Scientist: The target is a plasmid stabilization system protein from Terriglobia. Its site spans mostly helices and an N-terminal strand.

Target: MKIEFLPRAEGDIIRQFRYYLVEQEAPMTAMRFREAVIESVKHLQPHPPIGSLFPGSIPGLRSWPVKGFEMIRIYYFEAPGCLRVVRVLHGKREVRRILKWEE

Starting antibody Fv: VH: QVQLQQPGAELVQPGTSVRLSCKASGYTFTTYSMHWVKQRPGQGLEWIGEIFPYVGFANYNEKFKTKATLTVDKSSSTAYMQLSSLTSEDSAVYYCTRDLLFRMILAYWGQGTLVTVSA VL: DIQMTQSPASLSASVGETVTITCRASGNISFFLAWYQQKQGKSPQLLVYNTNNLADGVPSRFSGSESGTQYSLKINSLQPEDFGSYYCQHSGYTPATFGSGTKLELK

Modelled complex:
Amino acid sequence: MKIEFLPRAEGDIIRQFRYYLVEQEAPMTAMRFREAVIESVKHLQPHPPIGSLFPGSIPGLRSWPVKGFEMIRIYYFEAPGCLRVVRVLHGKREVRRILKWEE
Amino acid sequence: QVQLQQPGAELVQPGTSVRLSCKASGYTFTTYSMHWVKQRPGQGLEWIGEIFPYVGFANYNEKFKTKATLTVDKSSSTAYMQLSSLTSEDSAVYYCTRDLLFRMILAYWGQGTLVTVSA
Amino acid sequence: DIQMTQSPASLSASVGETVTITCRASGNISFFLAWYQQKQGKSPQLLVYNTNNLADGVPSRFSGSESGTQYSLKINSLQPEDFGSYYCQHSGYTPATFGSGTKLELK
């Protein structure tokens, strides 16, 4: 199964990494976050449906928490032969606004 | 265009130190980590470490932690690697390389600096 | 540290042939594997990242795949410019480690 990080998801990860590295002056936390994102996507790849369905405009969108950083969630969906990571976001209110979540 | 400019060669004496340079252009220097890779003839490639230019934090391969020191000069968009206590085992080509994504996808490479440690 | 066992060490082939180079990881690296091409006297160049994503400008005759801990680079219909050395690299953990390389030579 092909893994694809969409450009906004890559930007999300970089921004959160820099938040720990620069704003929090916590380089070890930044390293741990980068590894946790990798481990979480690695966990999802063989079993994409384990993530919770996230209702909204993207059919089949799911979320999964970043291990050790559980307020940050990976938002992804499965396309034919591909797992696509759409966003990596902190906080529920921001997610609804960004992903145009409708109930 | 992303370019990483390295001097072609350095001839050095055993027991001394050398500082290798990597001048970056064509992108915002502080946005991406800079990596260093060693290649000895017939020995393949070894990752030395990475530096994050915005804060100057370096993350090393443990094998090289006492051999290499990574630094940057943000004002000149230049990364540096100092190799200390040179021996013949340090004779190699050394590449600077910039990642593509948030980790370890080495998309852009300098031409390499050949370090020769002569007896 | 994750070790990358690359095979074959060398390979002779003719233009127009299809070849496959493999790497085996000593542990689970999932999809975090890249392939590099290095022509004689030149720096390495990224071909494939995340197992099967082609880097910009890489021809579609190159493809990557995985099966368990085994990763493959396939080159369909070899061209004269494809001869050189190939390295795999895992990018899942630090330190990143490279395979020992495969030298692809004109038969």
């Amino acid at each position: 199964m092909k893994i694809e990080f969409l450009p906004r998801a890559e930007g999300d990860i970089i921004r959160q990494f820099r938040y720990y590295l620069v704003e929090q002056e916590a380089p070890m936390t930044a390293m741990r976050f980068r590894e946790a994102v990798i481990e979480s996507v690695k966990h999802l790849q063989p079993h994409p449906p384990i993530g919770s369905l996230f209702p909204g405009s993207i059919p089949g969108l799911r979320s999964w928490p970043v291990k050790g950083f559980e307020m940050i969630r990976i938002y992804y969906f499965e396309a034919p032969g591909c797992l696509r990571v759409v966003r990596v976001l902190h906080g529920k209110r921001e997610v609804r606004r960004i992903l145009k979540w409708e109930e | 265009q992303v370019q990483l400019q390295q001097p072609g060669a350095e001839l050095v004496q055993p027991g001394t130190s050398v500082r290798l340079s990597c001048k970056a252009s064509g992108y915002t220097f502080t946005t991406y980590s800079m990596h260093w890779v060693k290649q000895r003839p017939g020995q393949g490639l070894e990752w030395i470490g990475e530096i994050f230019p915005y804060v100057g934090f370096a993350n090393y391969n443990e094998k090289f932690k006492t051999k290499a020191t990574l630094t940057v000069d943000k004002s000149s968009s230049t990364a540096y690697m100092q190799l200390s206590s040179l021996t013949s085992e340090d004779s190699a080509v050394y590449y600077c390389t910039r990642d593509l994504l948030f980790r370890m996808i080495l998309a852009y490479w300098g031409q390499g600096t050949l370090v020769t440690v002569s007896a | 540290d994750i070790q990358m066992t690359q095979s074959p060490a060398s390979l002779s082939a003719s233009v127009g042939e299809t070849v496959t180079i493999t790497c085996r990881a000593s542990g689970n690296i999932s999809f975090f594997l890249a392939w590099y091409q290095q022509k004689q006297g030149k720096s390495p160049q990224l071909l494939v990242y995340n197992t099967n994503n082609l880097a910009d400008g890489v021809p579609s005759r190159f493809s990557g795949s995985e099966s368990g801990t085994q990763y493959s680079l396939k080159i369909n219909s070899l061209q004269p410019e494809d001869f050189g050395s190939y390295y795999c690299q895992h990018s899942g953990y630090t330190p990143a480690t490279f395979g020992s390389g495969t030298k692809l030579e004109l038969k």

Colleague: The structures and binding effects are plausible, but all are computed rather than measured. Numbering is sequential along each chain, and residues without a heavy-chain or light-chain label are the target's.

Scientist: What does the first trial, heavy-chain R103V with light-chain F32P, do? Both original residues touch Ile38.

Colleague: Predicted affinity hardly moves, so the starting design remains the current lead. Both replacements still touch Ile38, perhaps explaining the tie.

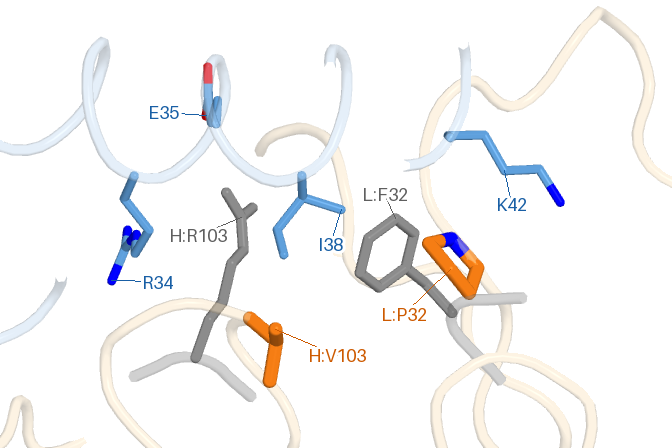
Heavy-chain R103V and light-chain F32P near Ile38, with old side chains gray, new ones orange and target residues blue. Dashes in these pictures mark polar contacts in a single prediction; some don't hold up in repeat predictions, and the text doesn't count them.

Scientist: And heavy-chain F57W/F102I with light-chain G92F? Heavy-chain Phe57 covers Pro27 and Met31, heavy-chain Phe102 grazes Ile14 and Arg34, and the glycine grazes Ile38.

Colleague: That is predicted to bind more weakly. All three gain contacts, but a backbone hydrogen bond to Arg18 disappears. No single cause can be isolated.

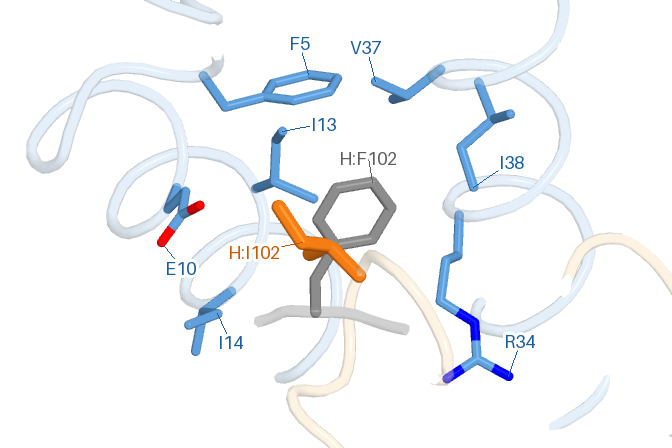
Heavy-chain F102I beside Phe5, Glu10 and Ile13.

Scientist: What about heavy-chain Y54V with light-chain Y93S? The first tyrosine touches Val22; the second hydrogen-bonds to Glu39 and Lys42.

Colleague: The pair is expected to enhance affinity and becomes the current lead. Valine keeps Val22, while serine loses both bonds. Light-chain Phe32 now reaches Val41 and Lys42, which may compensate.

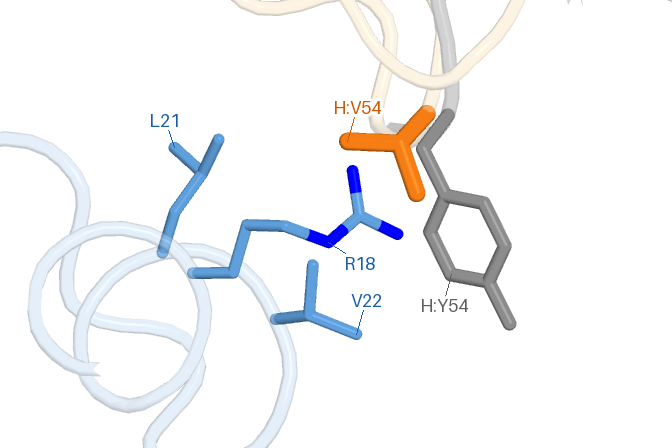
Heavy-chain Y54V beside Leu21 and Val22.

Scientist: Light-chain Asn52 rests against Lys2. How does N52S fare?

Colleague: It is computed to be favorable and is carried forward. Serine only brushes Lys2, and light-chain Asn28 regains packing against Lys42, though the contacts offer no clear explanation.

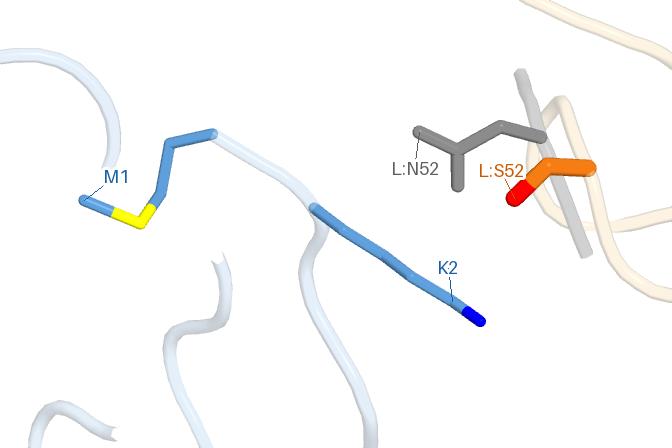
Light-chain N52S beside Met1 and Lys2.

Scientist: And light-chain N28E? Besides that packing, the asparagine has a backbone hydrogen bond with Lys42.

Colleague: It is expected to reduce affinity. The bond survives, but glutamate gives up the packing without forming a salt bridge, probably a poor exchange.

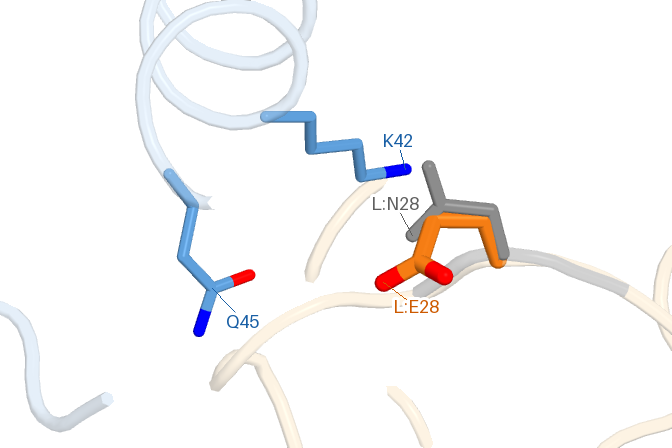
Light-chain N28E near Lys42 and Gln45.

Scientist: Suppose light-chain N28S/T94K accompanies heavy-chain E50D? The asparagine holds Lys42, the threonine grazes Glu35, and the glutamate forms a salt bridge with Arg34.

Colleague: This is predicted to bind far more weakly. No reliable pose emerges, so it is only a guess that the shorter aspartate cannot reach Arg34.

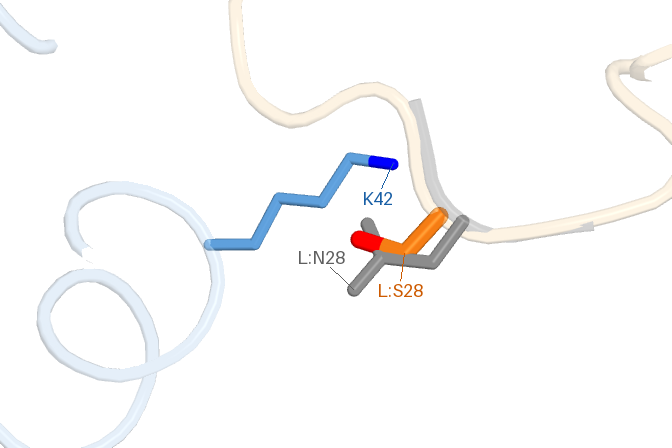
Light-chain N28S near Lys42, overlaid on the earlier pose.

Scientist: How about heavy-chain T30I with light-chain N53R? The originals skim Arg18 and Lys2, respectively.

Colleague: Computed binding is similar, and the current lead stays. Isoleucine makes no lasting contact and arginine only brushes Phe5, suggesting both positions are peripheral.

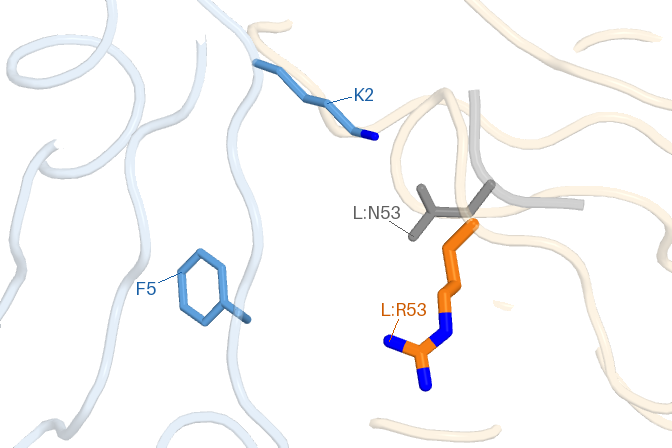
Light-chain N53R near Lys2 and Phe5.

Scientist: And heavy-chain N59T with light-chain F32I/S93V? The asparagine touches Met31, the phenylalanine covers Ile38 and Val41, and the serine grazes Lys42.

Colleague: Together they are computed to be unfavorable. Threonine hardly reaches Met31 and isoleucine misses Val41, so poorer hydrophobic coverage may contribute.

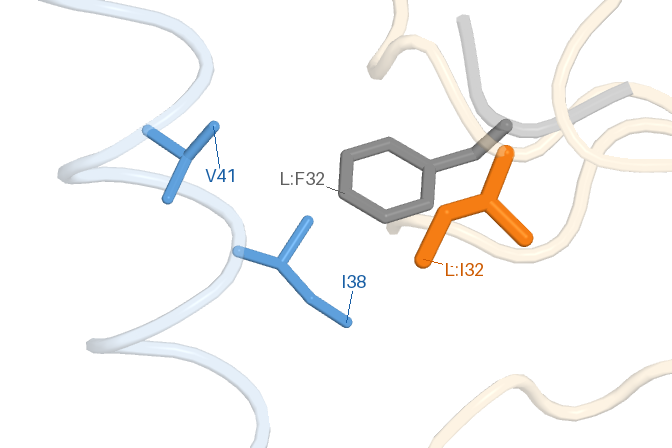
Light-chain F32I beside Ile38 and Val41.

Scientist: What of heavy-chain E50R with light-chain S30T? The glutamate pairs with Arg34; the serine touches Lys42 and hydrogen-bonds to Gln45.

Colleague: They are expected to reduce affinity. The pose shifts, and both the salt bridge and the Gln45 bond vanish. Repulsion between the new arginine and Arg34 is a plausible contributor.

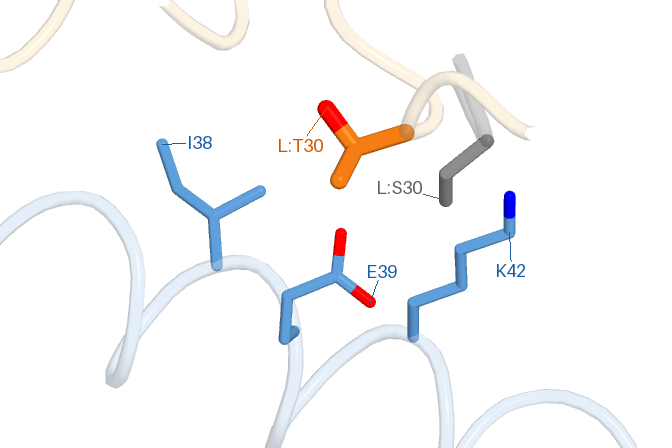
Light-chain S30T near Ile38 and Lys42, with the old binder overlaid on the new pose.

Scientist: Consider heavy-chain F57L/L101I with light-chain T94S. The phenylalanine now spans Pro27, Met28 and Met31; the leucine skims Glu10 and Ile14, and the threonine Glu35.

Colleague: That variant is predicted to bind more weakly. Isoleucine gains Phe17 and a backbone bond to Arg34, but heavy-chain Leu57 keeps only Pro27. Uncovering the methionines may outweigh those gains.

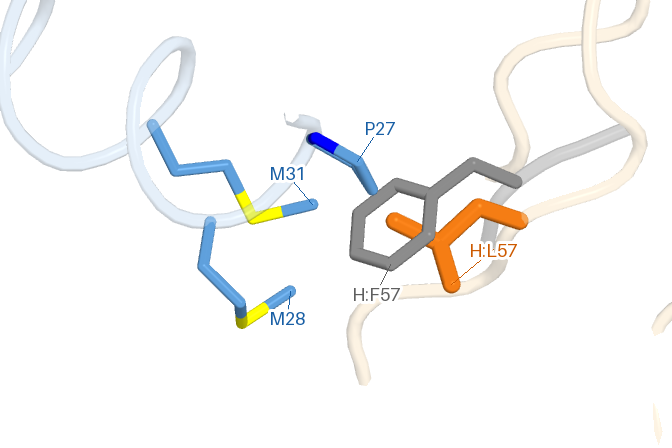
Heavy-chain F57L beside Pro27, Met28 and Met31.

Scientist: Light-chain Gly92 now hydrogen-bonds to Lys42 through its backbone. What does G92K do?

Colleague: It is computed to be strongly unfavorable. Lysine forms a salt bridge with Glu39, but backbone bonds to Lys42 disappear both here and at light-chain Asn28. A long, positive side chain probably crowds or repels Lys42.

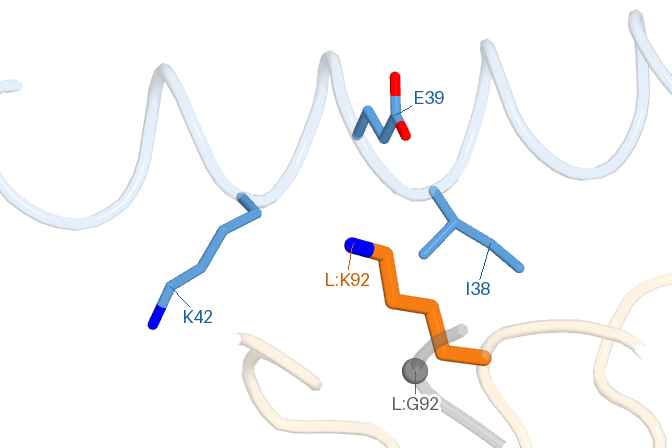
Light-chain G92K near Glu39 and Lys42.

Scientist: And heavy-chain F57M with light-chain N28M, at the methionine patch and Lys42 respectively?

Colleague: They are expected to reduce affinity greatly. Heavy-chain Met57 keeps the same partners, whereas light-chain Met28 scarcely reaches Lys42 and both backbone bonds to that lysine go. That loss may be responsible, though the missing aromatic ring could also matter.

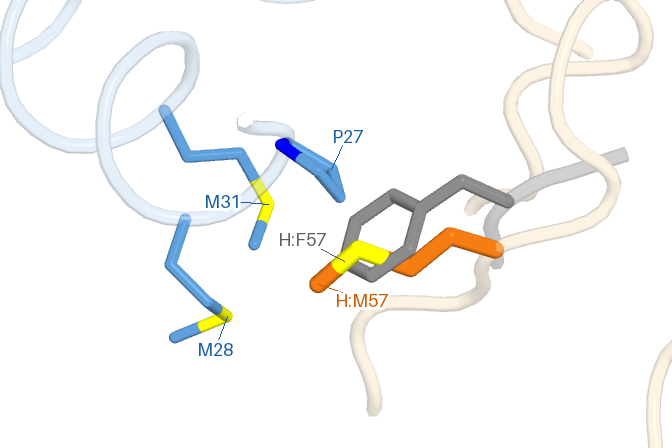
Heavy-chain F57M beside Pro27, Met28 and Met31.

Scientist: What about heavy-chain V55T/F102W with light-chain A96P? The valine touches Leu21 and Val22. The phenylalanine meets Ile14 and Phe17, with a backbone bond to Arg34. The alanine has no stable contact.

Colleague: This is predicted to bind more tightly and becomes the current lead. Tryptophan keeps the backbone bond, nestles among Phe5, Ile13, Ile14, Arg34 and Ile38, and hydrogen-bonds to Glu10. Contacts at the other two positions are unchanged. A large ring with an NH donor seems suited to this hydrophobic pocket with an acidic edge, although its contribution is not isolated.

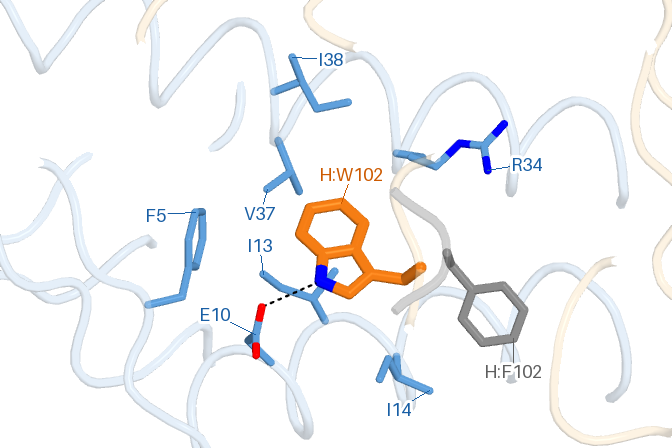
Heavy-chain F102W among Phe5, Glu10, Ile13 and Ile38.

Scientist: And heavy-chain F57Y with light-chain N28L/G92S? The phenylalanine covers Leu21 and the methionine patch; the others bond to Lys42.

Colleague: Expected affinity is about level, so the current lead stands. Tyrosine loses Met28 and serine loses its position's Lys42 bond. Retaining a ring, along with leucine's packing and backbone bond at Lys42, may be enough.

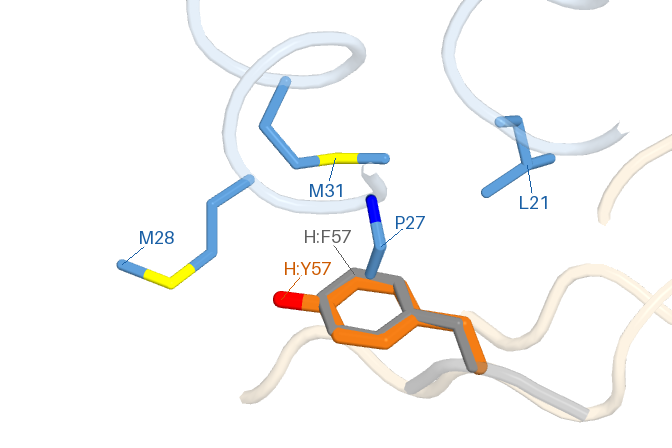
Heavy-chain F57Y beside Leu21, Pro27 and Met31.

Scientist: How does heavy-chain T31S/L101G with light-chain T94S compare? The threonines graze Arg18 and Glu35, respectively; the leucine lies against Glu10 and Ile14.

Colleague: It is computed to be neutral and is not kept. Glycine gives up packing, but heavy-chain Arg103 gains a salt bridge to Glu10, possibly offsetting that.

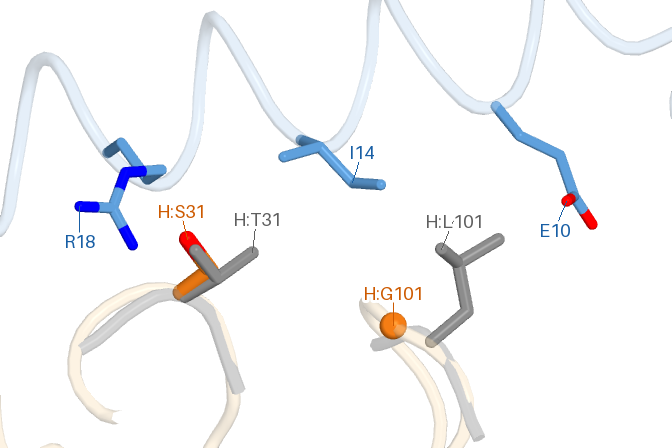
Heavy-chain T31S/L101G near Glu10, Ile14 and Arg18.

Scientist: And heavy-chain T31Q alone, at that glancing Arg18 contact?

Colleague: Predicted binding is essentially unchanged, as is the current lead. Glutamine also just brushes Arg18, so its length apparently adds nothing.

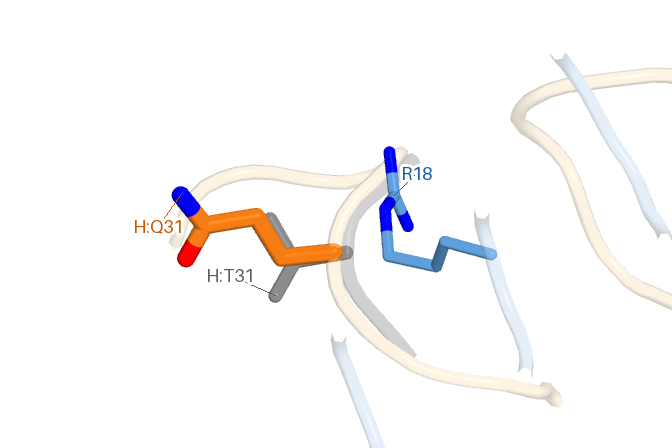
Heavy-chain T31Q beside Arg18.

Scientist: Light-chain Phe31 lies against Ile3 and Phe5. What happens with F31K?

Colleague: It is expected to reduce affinity. Lysine meets Met1 and Lys2 instead. Light-chain Phe32 takes over the vacated patch but leaves Val41, suggesting one ring cannot cover both surfaces.

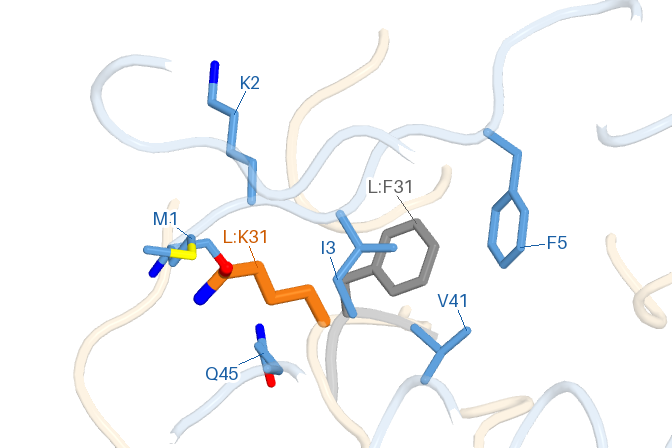
Light-chain F31K near Met1, Lys2, Ile3 and Phe5.

Scientist: And heavy-chain T55W with light-chain S52D/T94K? The first touches Leu21 and Val22; the others skim Lys2 and Glu35.

Colleague: The set is computed to be unfavorable. Aspartate pairs with Lys2, and tryptophan reaches Glu25 and bonds to the Leu21 backbone. However, it leaves Val22, and heavy-chain Phe57 loses Leu21, so its bulk may disturb the packing.

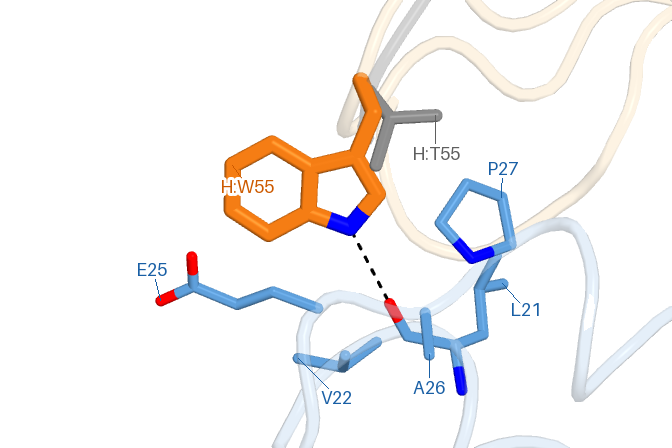
Heavy-chain T55W near Leu21, Val22 and Glu25, with the old binder overlaid on the new pose.

Scientist: Which design is best overall?

Colleague: The one carrying heavy-chain Y54V/V55T/F102W and light-chain N52S/Y93S/A96P, which is predicted to bind far more tightly than the start.

Final design: VH: QVQLQQPGAELVQPGTSVRLSCKASGYTFTTYSMHWVKQRPGQGLEWIGEIFPVTGFANYNEKFKTKATLTVDKSSSTAYMQLSSLTSEDSAVYYCTRDLLWRMILAYWGQGTLVTVSA VL: DIQMTQSPASLSASVGETVTITCRASGNISFFLAWYQQKQGKSPQLLVYNTSNLADGVPSRFSGSESGTQYSLKINSLQPEDFGSYYCQHSGSTPPTFGSGTKLELK

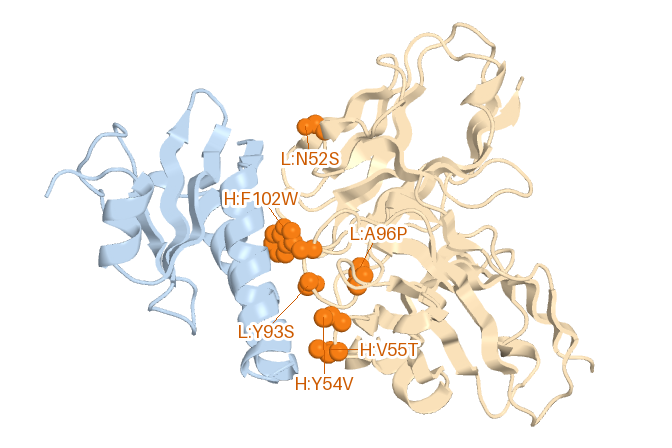
The final complex, with the target pale blue, the binder pale orange and changed side chains as orange spheres.

Scientist: So what does this target want from a binder?

Colleague: The predictions favor aromatic rings on its hydrophobic surfaces: heavy-chain Trp102 in the pocket beside Glu10, heavy-chain Phe52 and heavy-chain Phe57 around Leu21 and Met31, and light-chain Phe31 on the strand. Light-chain Phe32 covers Ile38 and Val41, though proline is tolerated there in one combination. Compact side chains at heavy-chain positions 54 and 55 appear to suit Val22.

They also favor keeping heavy-chain Glu50 opposite Arg34, light-chain Ser30 bonded to Gln45, and a hold on Lys42, with asparagine or leucine at light-chain position 28 and a small residue at light-chain position 92. Avoid lysine at light-chain positions 31 and 92, and glutamate at light-chain position 28. A new salt bridge is not expected to help here if it costs existing packing or backbone hydrogen bonds.